Side-chain replacements in a minibinder against an Actinomycetota dUTPase

The target was deoxyuridine 5'-triphosphate nucleotidohydrolase (dUTPase) from Actinomycetota, an enzyme that hydrolyses dUTP. The site was a surface of β-strands and adjoining loops, with acidic, nonpolar and basic side chains.

Target sequence: MPVDHADIPPHGENPTPAPEESSLRIRRQGPVPLPQRAHPDDAGLDLASAEEVVIPPGGRALVDTGLAVALPAGTVGLVCPRSGLAARHGITVLNGPGIVDAGYRGPVKVALHNTDLSESFALHVGDRIAQLVVVPFLAPRLDEVEDLDETVRAGAGFGSSGGFGAGRASTAADETTEG

Starting binder, 67 residues: MLLVVKRRGDKWYIIYKNKDGEIKGLVTDDPDLAKFLVDNIADPEKYKDKFLAPISDEELYELYLKQ

In silico complex, binder last:
């Protein structure tokens, strides 16, 4: 094995720290099951409807999940659509992803949108309508500046055309003043 | 324009937008009326006399407008 020269150890050992709390406190206020992940490795917790609702073609409904949550500090809840509902029935989360702030203690509701042009969509209590994903987030202080610095990814290296026009071999100084 | 139908117990709450653009609601305990409106995407205003009552502003807020 050509030297891995693992004198430089892999540095994947310092991931962004997970939130210190690894539990989600939840209060159930409706006739719904506790949320579950369909598979243990899934990021999303299934959210069920606590309501009987029919959403006409093109319509929308704010649907109560029968749950309230206390997210860990430094995290946000994302209310995301379920792919099966989107693909098979054209049901999406209108404001997706919906934001649940860590301090919010009210009922978690899902704003569903029926994009189908002809078919109504019926929900029953217990039907899974969305998923909740909890993620850490940054909340940077704003530092207002007069100018932003340049970056290397911009097309600023694309030149002015002044360096080479149509075989004239002349370089227009104006077009080469780019910084 | 029919916006959403919600059932709570033996009552159906029909939420719709009238021709002035206002969001209104009507309540019925008649499942056949509710099914008719849904199946036909019918204008609830045309059938107002068949409903039990309008939905109050507070109920409408809780059923449809609440964030």
């Amino acid at each position: 094995m050509p030297v891995d020269h693992a004198d430089i150890p892999p540095h994947g050992e310092n991931p962004t720290p997970a939130p210190e709390e690894s539990s989600l406190r939840i209060r159930r206020q409706g006739p719904v099951p506790l949320p579950q992940r369909a598979h243990p490795d899934d990021a999303g917790l299934d959210l069920a409807s606590a309501e009987e609702v029919v959403i006409p073609p093109g319509g929308r409904a704010l649907v109560d999940t029968g749950l309230a949550v206390a997210l860990p500090a430094g995290t946000v809840g994302l209310v995301c659509p379920r792919s099966g509902l989107a693909a098979r029935h054209g049901i999406t989360v209108l404001n997706g992803p919906g934001i649940v702030d860590a301090g919010y203690r009210g009922p978690v509701k899902v704003a569903l949108h029926n994009t189908d042009l002809s078919e109504s969509f019926a929900l029953h209590v217990g039907d899974r309508i969305a998923q909740l994903v909890v993620v850490p987030f940054l909340a940077p202080r704003l530092d207002e500046v007069e100018d932003l610095d340049e970056t290397v990814r911009a097309g600023a290296g694309f030149g002015s055309s002044g360096g080479f026009g149509a075989g004239r071999a002349s370089t227009a100084a104006d077009e080469t003043t780019e910084g | 324009m029919l916006l959403v139908v919600k059932r709570r117990g033996d009552k159906w709450y029909i939420i719709y937008k009238n021709k002035d653009g206002e969001i209104k609601g009507l309540v019925t305990d008649d499942p056949d009326l509710a099914k008719f409106l849904v199946d036909n995407i019918a204008d609830p205003e045309k059938y107002k006399d068949k409903f039990l009552a309008p939905i109050s502003d507070e109920e409408l807020y809780e059923l449809y407008l609440k964030q």

All structures and binding outcomes described here came from computation, and none was measured in an experiment.

In the starting model, the binder's first strand lay alongside a target strand, with backbone hydrogen bonds from binder V5 and R7 to target V54 and E52, respectively. Binder K6 and R8 formed salt bridges with target E51, while binder L2, V4, V38 and I41 made nonpolar contacts. Every replacement below was in the binder, and the starting design was the first running best.

Trial 1. K6S shortened a first-strand lysine that lay against target E51 and V53, formed a salt bridge with E51 and hydrogen-bonded to the backbone of target L62. Predicted binding worsened, and the replacement was dropped. The binder could not be placed reliably, probably because serine had neither the reach nor the charge for those interactions.

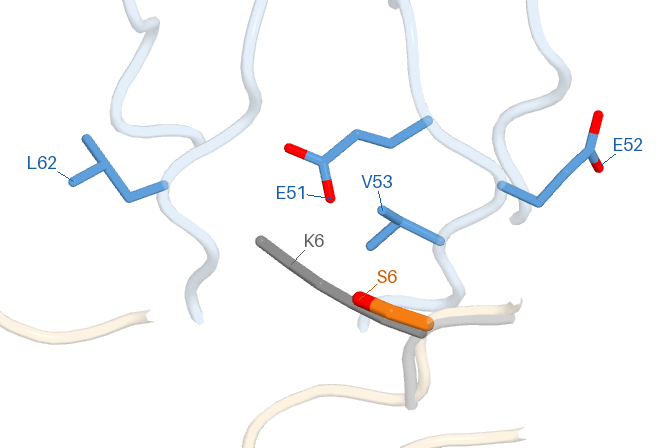
K6S near target E51, E52, V53 and L62, with the old side chain gray, the new one orange and target residues blue. The close-ups each come from a single predicted structure, whose polar contacts are dashed; a bond that most other predictions lack is treated as absent in the text.

Trial 2. K6Q altered the same lysine, and K66R altered a loop residue that grazed target L62 and K109. The pair likely disfavored complex formation and was not kept. No dependable arrangement emerged. Glutamine is longer than serine but also neutral, so lost charge could explain both trials, although K6Q was not tested alone.

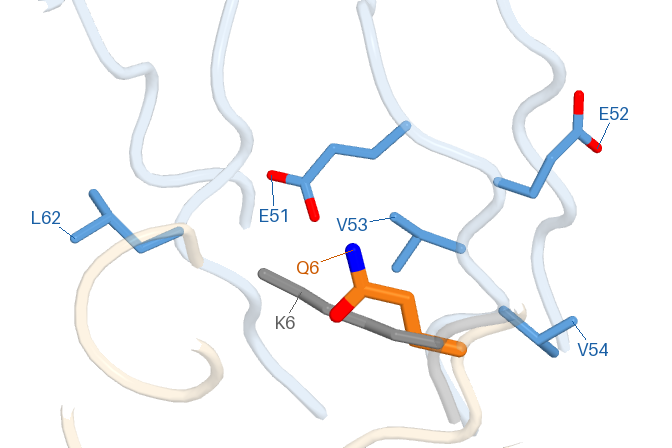
K6Q, with the variant overlaid on the earlier design's pose, near target E51, E52, V53, V54 and L62.

Trial 3. R7K exchanged the first-strand residue whose backbone bonded to target E52. Introducing it gave roughly steady predicted binding, and the running best kept R7. Lysine made the same hydrogen bond, as expected of a contact formed by main-chain atoms.

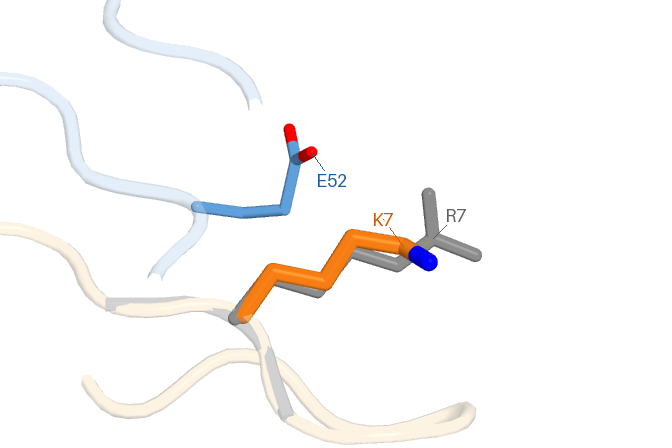
R7K beside target E52.

Trial 4. V5I enlarged the strand residue paired with target V54, and I41Q made a loop residue resting on target P57 polar. Together, the changes increased the binder's predicted affinity, and the variant became the running best. Both positions kept their contacts. Elsewhere, binder L3 gained a backbone hydrogen bond with target R60 and binder K66 gained one to target K109, while binder K17 came near the like-charged R60. Longer strand pairing may have outweighed that repulsion, but neither replacement could be credited separately.

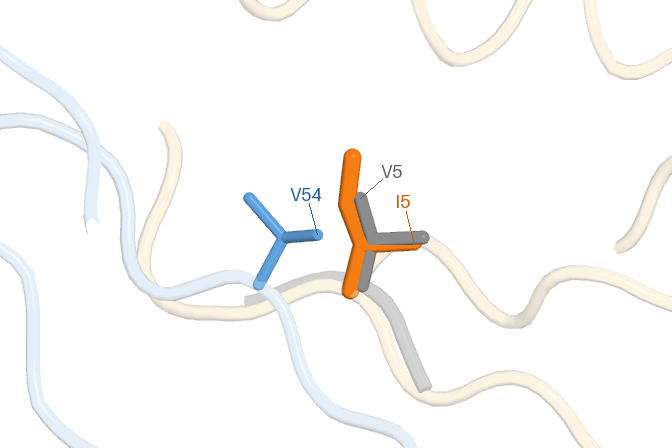
V5I beside target V54.

Trial 5. L2E put a charge where leucine lay against target P56, and I5N made the residue paired with target V54 polar. With the running best as the baseline, the pair sharply lowered computed affinity and was discarded. The model found no reliable complex. Glutamate may have suited the nonpolar proline ring poorly, and asparagine favors strands less than isoleucine does; either could have been responsible.

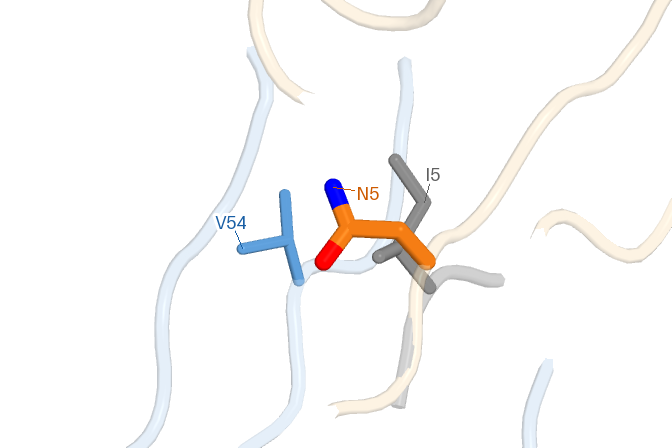
I5N beside target V54, with the variant overlaid on the earlier design's pose.

Trial 6. L3A trimmed a first-strand leucine that leaned on target R60 and shared a backbone hydrogen bond with it. Modelled binding worsened greatly, so L3 stayed. The binder's placement became uncertain. Alanine can form the same backbone bond, which suggested that the leucine side chain mattered, perhaps by covering the aliphatic part of R60 or steadying the strand.

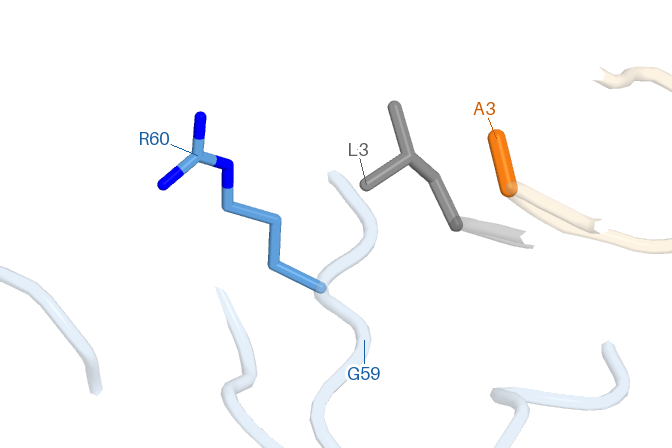
L3A near target G59 and R60.

Trial 7. L65K introduced a charge in the third helix, where leucine lightly brushed target L62. The replacement likely disfavored complex formation and was set aside. Lysine kept that marginal contact, but the hydrogen bonds from binder L3 and K66 to target R60 and K109 disappeared, as did the approach of binder K17 to R60. These losses suggested a shift in how the binder sat.

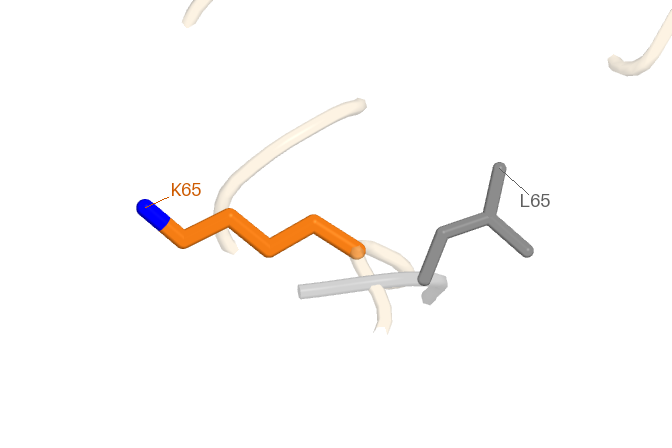
L65K, with no target residue close enough to be drawn.

Trial 8. R8L removed the first-strand arginine that formed a salt bridge with target E51. Introducing it gave much looser predicted binding, and R8 was retained. No trustworthy pose remained. Leucine cannot pair with a carboxylate, so the result pointed, as at position 6, to a need for positive charge near E51.

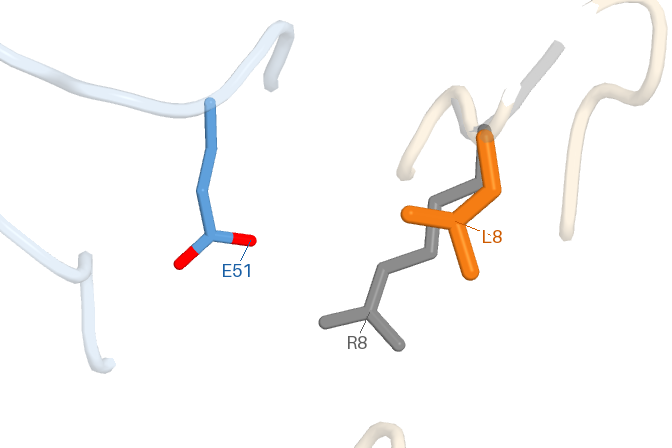
R8L beside target E51.

Trial 9. L2F placed an aromatic ring where leucine met target P56. The change greatly decreased the binder's expected affinity and was not carried forward. The complex could not be modelled with confidence. Because phenylalanine is also nonpolar, size and shape probably mattered at this position.

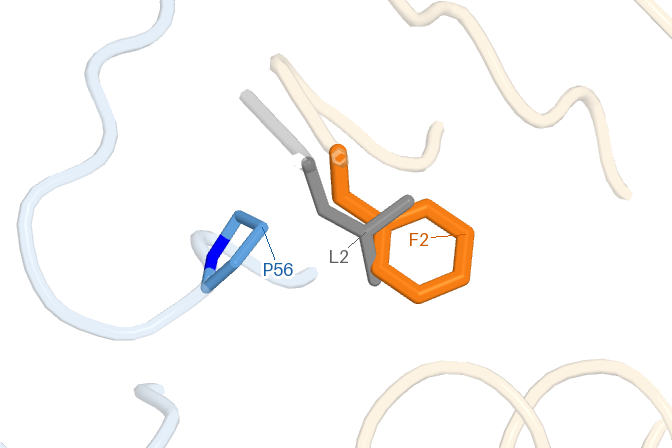
L2F beside target P56.

Trial 10. V4S put a smaller, polar residue in the first strand, where valine contacted target A61. Relative to the running best, it raised predicted affinity and was carried forward. Serine still lay against A61, and no new contact explained the gain. A smaller side chain may simply have fitted the space more easily.

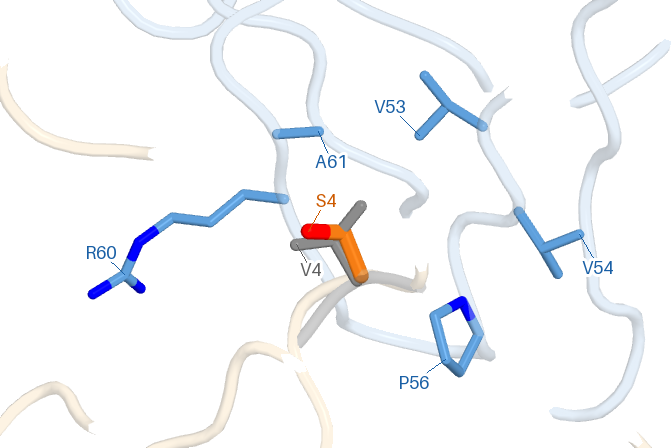
V4S among target V53, V54, P56, R60 and A61.

Trial 11. K66R, this time alone, replaced the loop lysine that made a backbone hydrogen bond to target K109. Computed binding held about level, and the running best kept K66. Arginine lost the bond and only skimmed target L62 and K109, suggesting that the bond contributed little. This also made K6Q the likelier cause of the decline in trial 2.

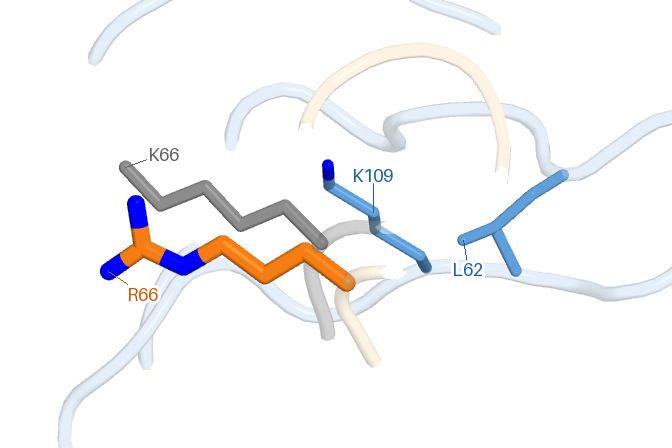
K66R near target L62 and K109.

Trial 12. L63E introduced an acid in the third helix, where leucine made glancing contact with target L62. It likely favored complex formation, and the variant became the running best. Glutamate lay just within reach of target K109, and binder I5 gained contact with target P56. Attraction to the lysine or a better-seated strand may have helped, although no new salt bridge appeared.

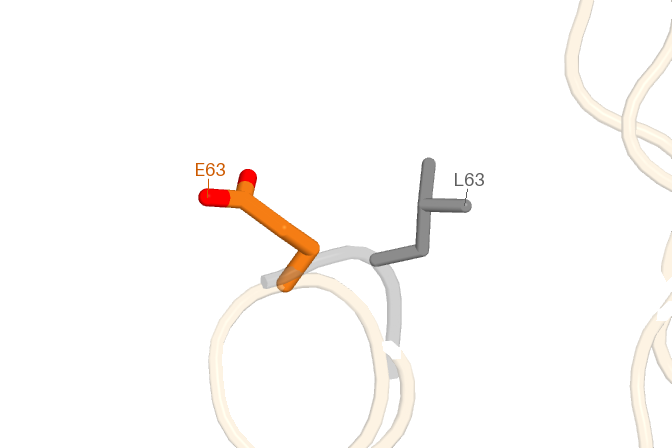
L63E, with no target residue near enough to be shown.

Trial 13. S4W put the largest side chain in place of the serine against target A61. Introducing it gave far looser modelled binding, so S4 remained. The binder had no well-defined position on the target. Crowding of the paired strands was a plausible cause, consistent with the preference for serine over valine and both over tryptophan.

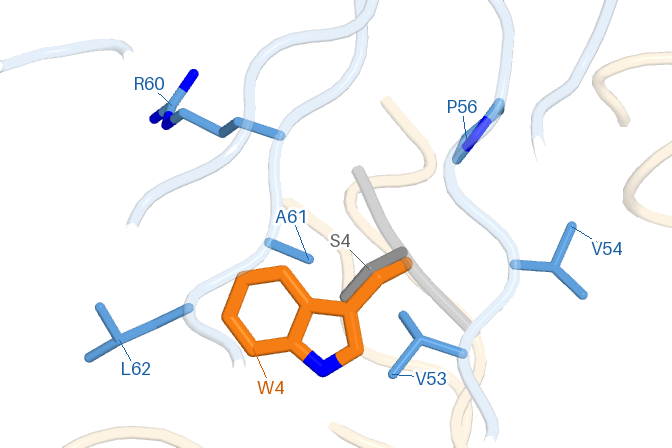
S4W among target V53, V54, P56, R60, A61 and L62.

Trial 14. E63L restored leucine where glutamate grazed target K109, and L65V shortened a helix residue at the edge of target L62. The changes decreased the binder's predicted affinity, and neither was kept. Both new residues made only faint contact with L62. Trial 12 suggested that losing E63 contributed; valine is also less suited to helices, but its effect was not isolated.

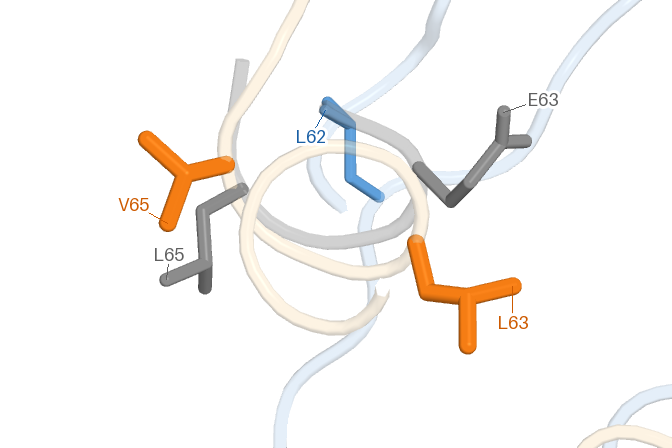
E63L and L65V near target L62.

Trial 15. M1R replaced the N-terminal methionine, which rested against target G58. With the running best as the baseline, it lowered computed affinity and was dropped. Arginine made only slight contact with G58, perhaps because a charged side chain lay less readily against the glycine backbone.

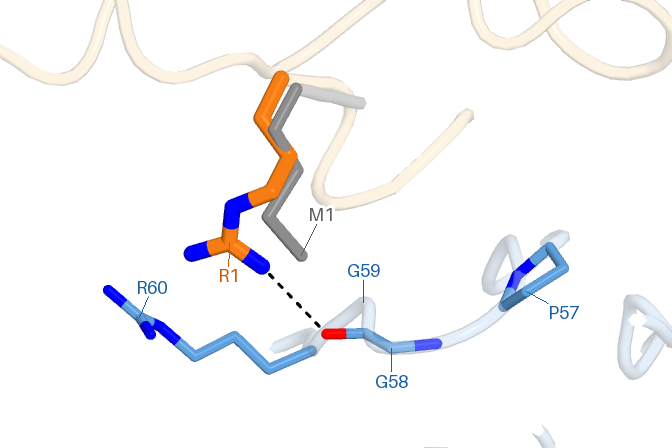
M1R near target P57, G58, G59 and R60.

The best design overall came from trial 12 and carried V4S, V5I, I41Q and L63E. Its predicted binding was far better than that of the starting design, and its interface was modelled with confidence.

Final binder: MLLSIKRRGDKWYIIYKNKDGEIKGLVTDDPDLAKFLVDNQADPEKYKDKFLAPISDEELYEEYLKQ

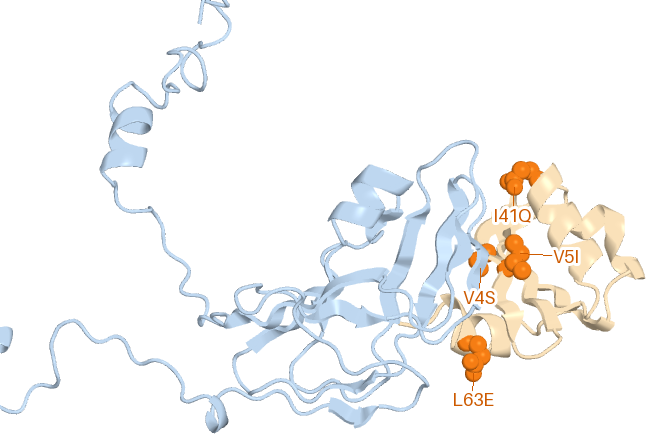
The whole final complex, with the target pale blue, the binder pale orange and side chains that differ from the start as orange spheres.

Overall, the predictions favored an interface carried by the binder's first strand, with the backbones of positions 3, 5 and 7 bonded to target R60, V54 and E52. They favored long, positive side chains at binder positions 6 and 8, facing target E51, and nonpolar M1, L2 and L3 against target G58, P56 and R60. Position 4 did best with a small residue, and position 7 accepted arginine or lysine. I5 and Q41 were supported only as a pair. At the periphery, the models preferred glutamate at 63 and leucine at 65, and tolerated either lysine or arginine at 66. They argued against removing the charge at 6 or 8, placing bulky aromatics at 2 or 4, truncating L3, making 2 and 5 polar together, and adding positive side chains at 1 or 65.